# Reading a minibinder interface on an NmrA-like protein

The starting design was a 69-residue helical minibinder, modelled against an NmrA-like domain-containing protein from Pentapetalae.

Target sequence: MSEKSKILIIGGTGYIGKFIVAASARSGHPTFALVRESTVSNPSMSEIIESFKSSGVTLVYGDLHDHESLVKAIKQVDVVISTVGRAQFSDQVKIIAAIKEAGNVKRFFPSEFGNDVDRIHAVGPAKTAFGIKAQIRRAIEAEGIPYTYLEATAAFFVSRLSQPGATGPPRDKIIIPGDGNPKAVFNKEDDIGTYTIKAVDDPRTLNKNLYVRPPQNTYSYNEIVSLWEKKIGKTLEKIYVPEEQVLKNIQEASAPLNAILSIDHSVFIKGDQTNFEIEPSFGVEASELYPDVKYTTVDELLNQLV

Starting binder: SEAEDKQEVLNYKLDKSRDFIVKNASDPDKVGAHMRKQGIPEKVVDFFKKFIEKHAVQDLIAAMDLMPV

Predicted starting complex, target first:
Amino acid sequence: MSEKSKILIIGGTGYIGKFIVAASARSGHPTFALVRESTVSNPSMSEIIESFKSSGVTLVYGDLHDHESLVKAIKQVDVVISTVGRAQFSDQVKIIAAIKEAGNVKRFFPSEFGNDVDRIHAVGPAKTAFGIKAQIRRAIEAEGIPYTYLEATAAFFVSRLSQPGATGPPRDKIIIPGDGNPKAVFNKEDDIGTYTIKAVDDPRTLNKNLYVRPPQNTYSYNEIVSLWEKKIGKTLEKIYVPEEQVLKNIQEASAPLNAILSIDHSVFIKGDQTNFEIEPSFGVEASELYPDVKYTTVDELLNQLV
Amino acid sequence: SEAEDKQEVLNYKLDKSRDFIVKNASDPDKVGAHMRKQGIPEKVVDFFKKFIEKHAVQDLIAAMDLMPV
Repeated sequence: MSEKSKILIIGGTGYIGKFIVAASARSGHPTFALVRESTVSNPSMSEIIESFKSSGVTLVYGDLHDHESLVKAIKQVDVVISTVGRAQFSDQVKIIAAIKEAGNVKRFFPSEFGNDVDRIHAVGPAKTAFGIKAQIRRAIEAEGIPYTYLEATAAFFVSRLSQPGATGPPRDKIIIPGDGNPKAVFNKEDDIGTYTIKAVDDPRTLNKNLYVRPPQNTYSYNEIVSLWEKKIGKTLEKIYVPEEQVLKNIQEASAPLNAILSIDHSVFIKGDQTNFEIEPSFGVEASELYPDVKYTTVDELLNQLV
Repeated sequence: SEAEDKQEVLNYKLDKSRDFIVKNASDPDKVGAHMRKQGIPEKVVDFFKKFIEKHAVQDLIAAMDLMPV
């Protein structure tokens, strides 16, 4: 029985980050969270900081802009997971430099948790953001750092994109980008955490793309709408927005709406989560690797909303 | 930096407000009042009030600074 790998999460106070921290702690991995001193002392952040402490998470003071603090933190652990947000994607070169100097990291998970940025057909702000993530990939590979690129998108957001002013999934009318046939993936956030932590020591995920694409959570817009119609006993009016109009809307919108629309175009019109086959030469699928994980299905999530 | 601190706090407050915003999306004034009470800047509150009339708010939060999601 080997000792469980020690895990450092950078960006653990963020949306996905908090689910990764929680999954690490409940799995019994020694869990470290990199936090700035200003974060720990800020009363607005006290609830999440106290939740880390109560879960047995070790807080390590550090800052992306303080190289020595990063190296110190990284030397204490075996695995580094970054969940930094869009504004800090390019700052991950500082994590890479610290990993290189420390020399002890067995696996680095850069801030991915979305689409496979080497296989997307995005435009506008989404293309720019994905391009930065791809540059981070190339920097990791150039340094010979052992990695896993984990791709998972949260379920909850997709089911509500076309529900203006509504308090749940639509009951009359739904707006669908494109023809509704490209498939997307809808993962619950705690399952993203579970799959991420199961992968940290797995030789099958080493230097691979790991796709969280569970079969009961992979649906087209048309399919998820049909499932919802069955649950509410009612047919929705469906309004399909042609790609040309979506592209025009992206061009006309200001930030941050143009970023949202460009991601929707990538996912629901270009099918960028599912428009390729996962081949063993580059990738593996998480629910196949970990069949004992009982993930929350789209069917179960929709039942809670009826 | 001070700017980074403010952004982290904003992202956290938005994340904490997510369920309230979703549950009350039909009432933009109620959403706005809640967000102001949380200390979210008025510029952001106004944007969200307009956004929830046309789009799901979870996508806005995810796009603003919660990537990767």

Binder helix 1 lay along the target, with D5 and E8 paired with target R36, D15 with target K18, and K16 with target E47. Binder V9 and Y12 rested on target M45, and Y12 also reached I48. Further along, binder S26 and I52 made backbone hydrogen bonds to target G165, while helices 3 and 4 and the loop between them covered a hydrophobic patch formed by target P256, L257 and I260.

All structures and binding effects described here were computed, and none was measured. Each mutant was built on the current lead, initially the starting design, and compared with it. Replacements always name binder residues.

## Helix 1 and the far side of the interface

For V9Y+Q58V, the predicted verdict was neutral for binding. Binder V9 had touched only target M45, whereas the larger tyrosine also reached T39 and N42 and hydrogen-bonded to the backbone of S38 and T39. In helix 4, V58 traded target F157 for F156, S159 and R160. The added contacts brought no net advantage, and the lead was unchanged.

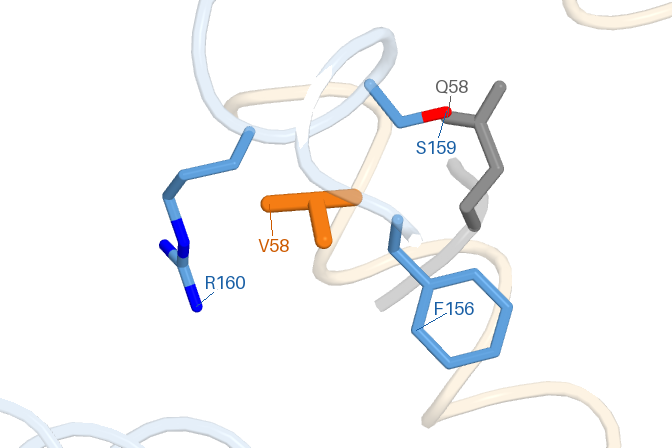
Q58V beside target F156, S159 and R160, with the old binder laid onto the new pose, the old side chain gray, the new one orange and target residues blue. Here and below, any dashes link polar atoms that lie close in one sampled model; the text follows the consensus of the predictions, so the two can differ.

Computed against the current lead, E8D+N24D+K54R was negative for binding. Binder E8 had hydrogen-bonded to target T13 and T39, leaned on T39 and M45, and paired with R36. Aspartate, one methylene shorter, kept only the salt bridge, suggesting that reach mattered as well as charge. The other replacements involved little direct contact, although binder S26 lost its bond to target G165.

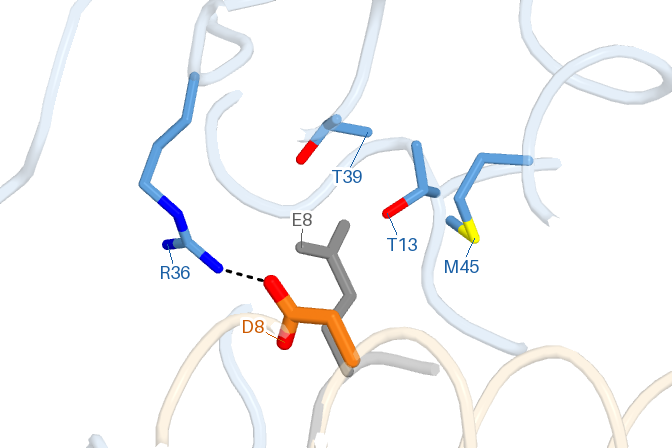
E8D with target T13, R36, T39 and M45.

K16F+M67L came out worse in the prediction. Phenylalanine still lay against target E47 but could not reproduce the lysine's salt bridge, a plausible cost. Binder L67 only grazed target P256, where methionine had made no steady contact. Elsewhere, binder F51 slipped off target L257 and I260.

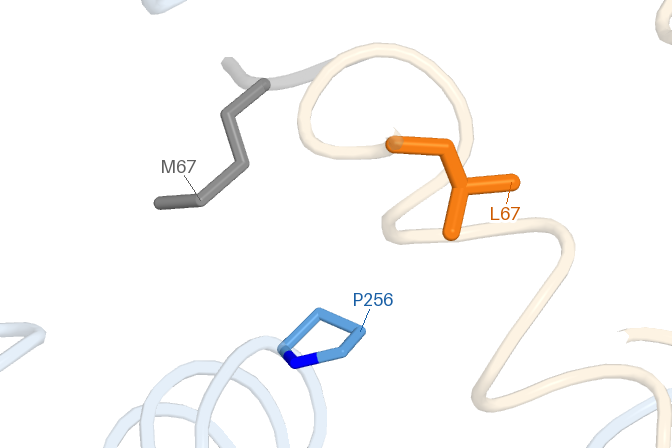
M67L near target P256, with the old binder laid onto the new pose.

With Y12M+D15E+L66A, predicted binding went down sharply. The mutant could not be placed reliably, so its contacts were unknown. It had exchanged the ring resting on target M45 and I48 for a flexible chain and lengthened the acid paired with target K18. Either seemed a likelier cause than trimming binder L66, which had lacked a steady partner.

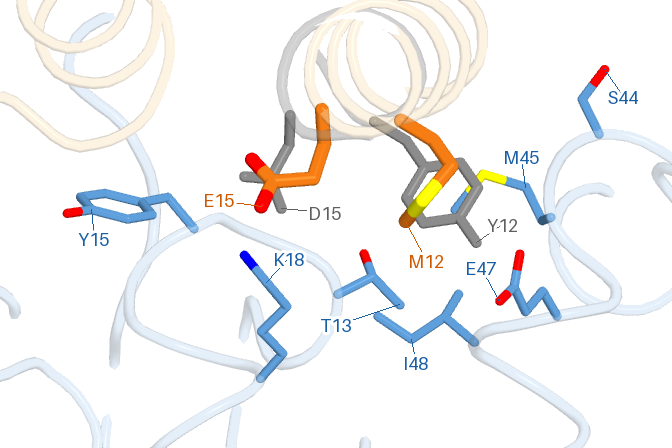
Y12M+D15E with target T13, Y15, K18, S44, M45, E47 and I48.

The K54A+V69N mutant was a weaker predicted binder than the current lead. Binder K54 had merely brushed target P164, and neither V69 nor the new residues held a steady contact. Binder V22, S26 and F51 each lost an interaction, but the local contacts did not explain why.

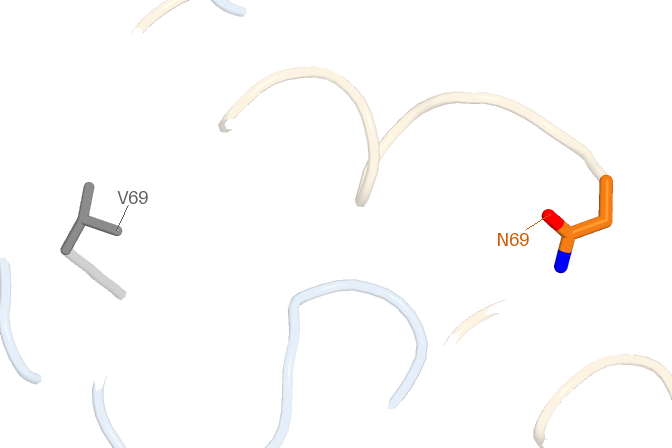
V69N, with the old binder laid onto the new pose and no target residue close enough to be drawn.

## The charged and aromatic sites of helix 1

E4K+Y12H+D15L read as a large probable loss in affinity. Binder K4 kept the hydrogen bond to target H65 and removed an acid from near target D63 and D91, which looked favorable on charge alone. However, H12 stayed on target M45 and I48 without tyrosine's hydrogen bond to the I48 backbone. L15 touched target G14 and Y15 but could not pair with K18. These polar losses may have outweighed new salt bridges elsewhere.

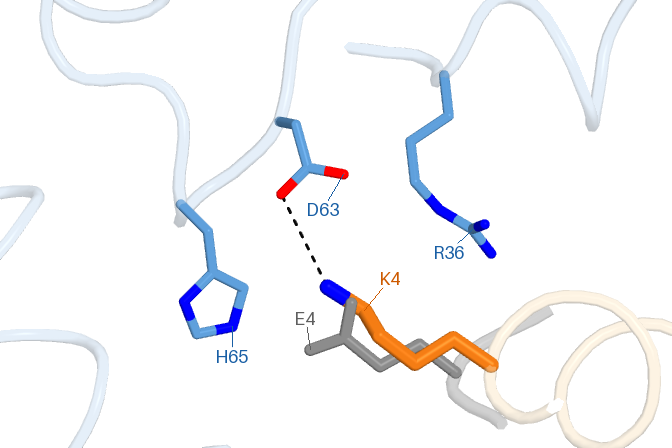
E4K with target R36, D63 and H65.

The computed verdict on D5E+S26H+A62I was neutral. Binder E5 kept the hydrogen bond to target S38 but lay against R36 without the former salt bridge, while binder E4 gained one to that arginine. H26 exchanged a backbone bond to target G165 for contact with T167, and I62 reached target I260 and I263. Gains and losses apparently balanced, and the lead stood.

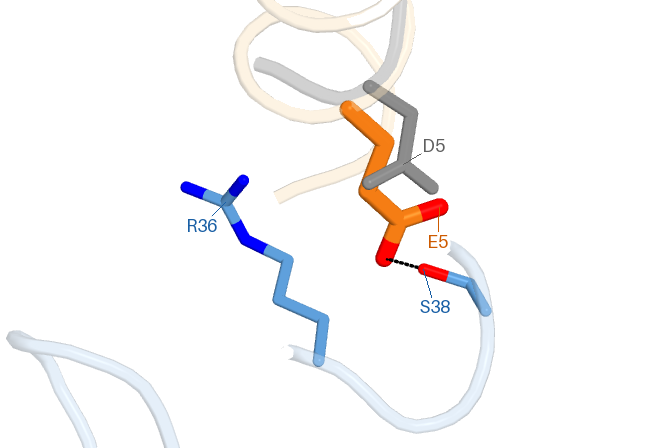
D5E with target R36 and S38.

For E8R+Y12M, the computed outcome was strongly negative, and no dependable bound arrangement emerged. Arginine put a positive charge where glutamate had paired with target R36, so repulsion was a reasonable suspicion. The ring at binder position 12 was removed too, however, and the two effects could not be separated.

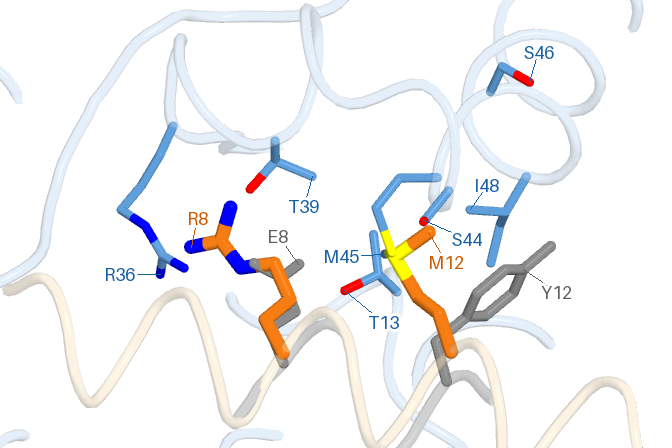
E8R+Y12M laid onto the earlier design's pose, with target T13, R36, T39, S44, M45, S46 and I48.

## Around target Y15 and the I260 patch

R18W+D59V was modelled as equivalent to the current lead, which was retained. Binder R18 had rested on target Y15, whereas tryptophan found no steady partner. V59 preserved contact with target I260 and removed a negative charge near D264. That relief may have offset the lost contact, or neither position may have mattered much.

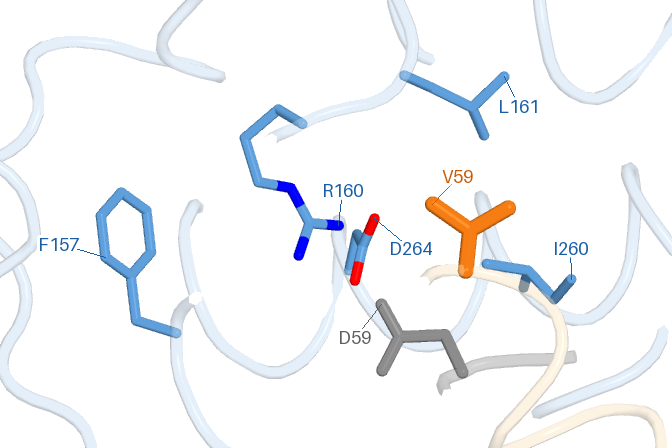
D59V with target F157, R160, L161, I260 and D264.

Under E4Q+R18N+H55R, expected binding fell steeply. Binder Q4 still hydrogen-bonded to target H65, while N18 lost target Y15. Binder H55 had lain on target L257, but arginine left that hydrophobic surface and paired with D264, coming close to the positive R160. The new salt bridge may have been poor compensation for lost packing and nearby repulsion.

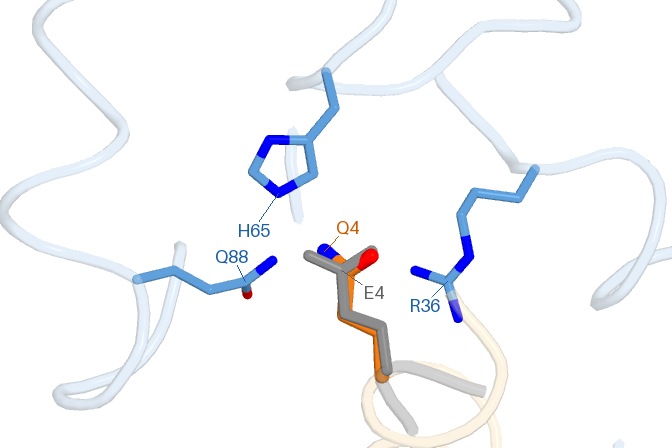
E4Q with target R36, H65 and Q88.

The K16Y+K23I+F47Y mutant was predicted to be a far weaker binder, and its placement was too uncertain for contacts to be read. As with K16F, an aromatic ring replaced the charge that had paired with target E47. Binder K23 had only skimmed target T167, and F47Y added a hydroxyl to a ring that had rested on target P256. No single cause could be assigned.

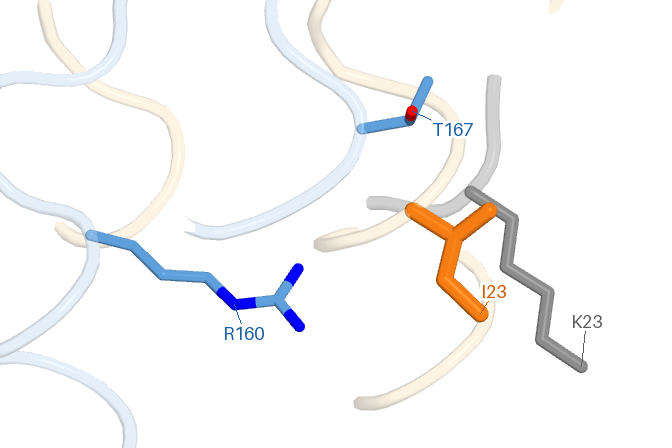
K23I laid onto the earlier design's pose, with target R160 and T167.

The model's reading of D15S+D65Q+P68I was a probable loss in affinity. Binder S15 reduced the salt bridge with target K18 to a hydrogen bond and no longer rested on Y15. Two previously unengaged positions found partners, Q65 against target Y15 and I68 through a backbone bond to target G85. The binder also shifted as a whole, so these contacts may have come at the expense of the original fit.

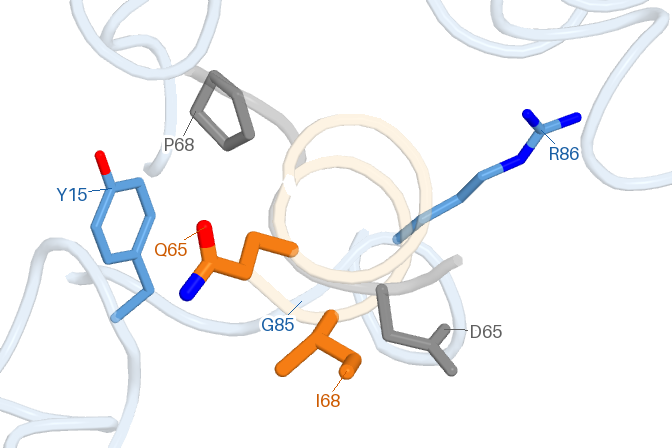
P68I+D65Q with target Y15, G85 and R86, the old binder laid onto the new pose.

Y12L+R18A was judged strongly destabilizing for binding in the calculation. Leucine still touched target M45 and I48 but lacked tyrosine's ring and hydroxyl. Binder A18 lost target Y15, as did the unchanged D15. Since position 18 had given up that contact in an earlier neutral mutant, suspicion fell more on Y12L, though it was never tested alone.

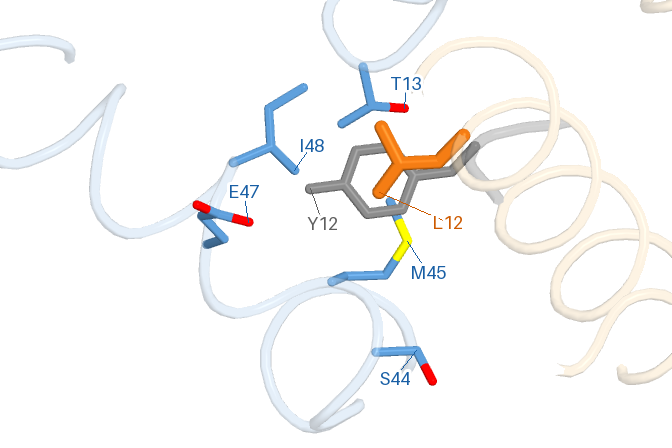
Y12L with target T13, S44, M45, E47 and I48.

## The loop before helix 4 and the flanking helices

Computed against the current lead, H55Y+A56F was positive for binding. Binder Y55 kept histidine's contact with target L257 and extended to L261. Binder A56 had made no steady contact, whereas phenylalanine settled against target R160 and P164. Broad rings suit leucine, proline and the flat face of arginine, so better coverage probably outweighed the contacts lost by binder V22, F47 and F51. Both replacements were carried forward as the new lead.

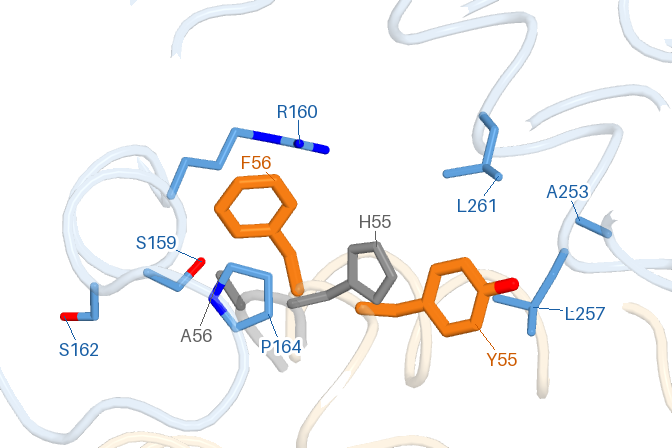
A56F+H55Y with target S159, R160, S162, P164, A253, L257 and L261.

K13Q+A62L was modelled as worse than this lead. Glutamine, like lysine, only grazed target S44. Binder A62 now touched target I260, and leucine added I263, but neighboring A63 lost target L257. Extra bulk may have disturbed the seating of helix 4, although isoleucine had been tolerated here in a neutral mutant of the starting design.

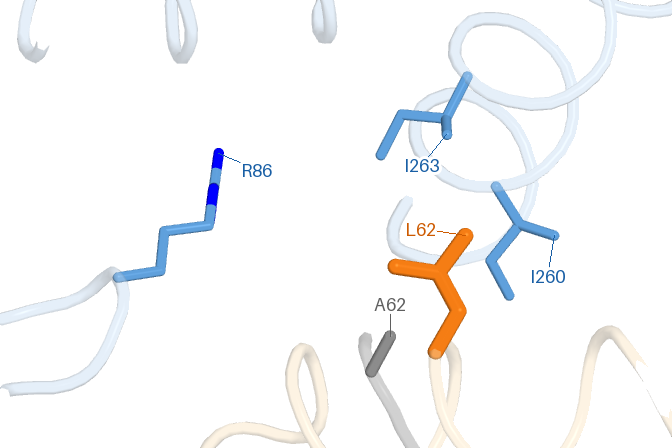
A62L with target R86, I260 and I263.

With E4K+I52A, predicted binding dropped heavily. Binder K4 retained target H65 but lost a backbone-mediated hydrogen bond with R36. A52 lost the backbone bond to target G165, and binder A25 and S26 also released that glycine. Alanine has the same backbone groups as isoleucine, so the larger side chain may have helped hold them in position.

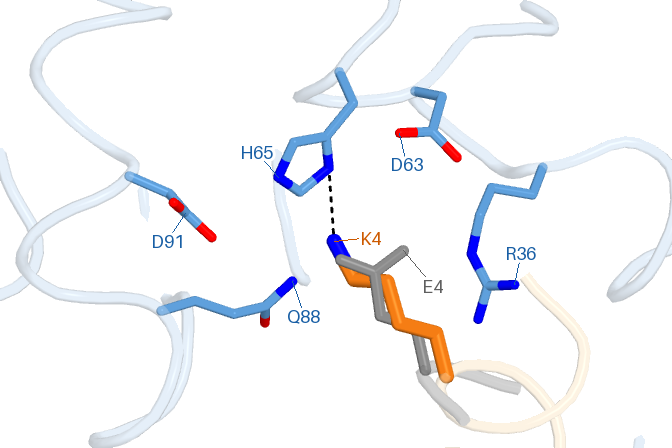
E4K with target R36, D63, H65, Q88 and D91.

The K13R+F51N+E53K mutant was a stronger predicted binder than the current lead. Binder R13 turned a glancing contact with target S44 into a hydrogen bond, plausibly through arginine's longer reach. N51 gave up target L257, and K53 only brushed P164 and G165, where glutamate had rested on G165. Binder A25 and S26 moved from target G165 to hydrogen bonds with T167. The credit could not be divided, and all three replacements were kept.

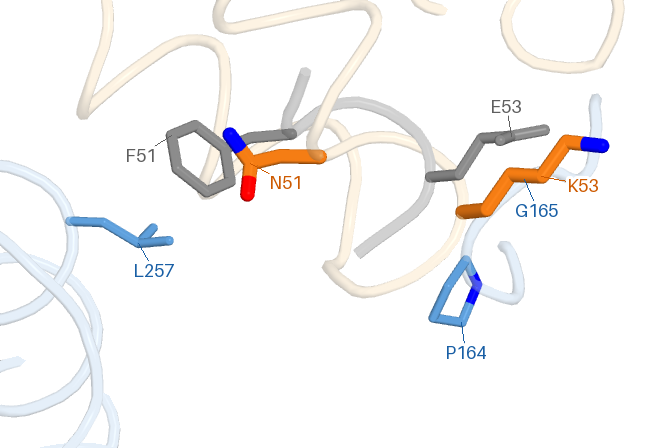
E53K+F51N with target P164, G165 and L257.

## What this target wants from a binder

The best design overall carried K13R+F51N+E53K+H55Y+A56F. It was predicted to bind far better than the start, with a confidently modelled interface.

Final binder: SEAEDKQEVLNYRLDKSRDFIVKNASDPDKVGAHMRKQGIPEKVVDFFKKNIKKYFVQDLIAAMDLMPV

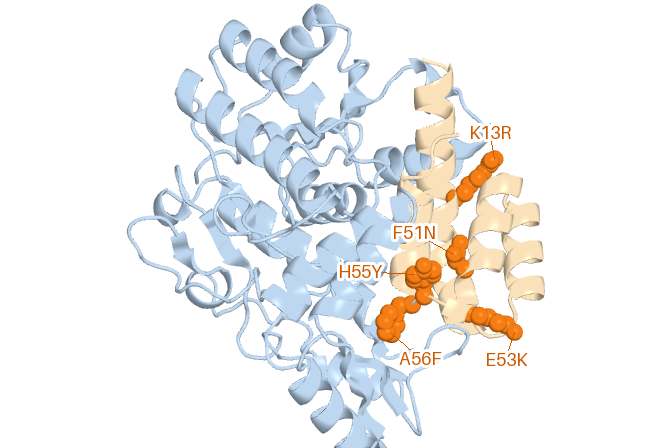
The whole final complex, with the target pale blue, the binder pale orange and side chains that differ from the start shown as orange spheres.

Because replacements always came in groups, the preferences at individual positions remained inferences. Along binder helix 1, the predictions favored complementary charges: acids at 5 and 8 for target R36, aspartate at 15 for target K18, and lysine at 16 for target E47. Glutamate suited position 8, where it also reached target T13 and T39. Tyrosine at 12 covered target M45 and I48, and every mutant that replaced it fared far worse. The same held for binder E4, which bonded to target H65, despite its acidic surroundings.

At the other end, the predictions favored aromatic rings at binder 55 and 56, facing target L257 and L261 and target R160 and P164, respectively. They also favored keeping I52, with its backbone bonded to target G165, and accommodated arginine at 13 beside target S44. Alanine at 62 was enough to meet target I260, while phenylalanine at 51 was dispensable once the new rings were present.

The changes to avoid, on these predictions, were shortening or reversing the acid at binder 8, removing the ring at 12, giving up the salt bridges at 15 and 16, and placing arginine at 55. Extra contacts alone did not reliably improve predicted binding. The mutants that advanced added interactions while leaving the charge pairs and tyrosine of helix 1 in place.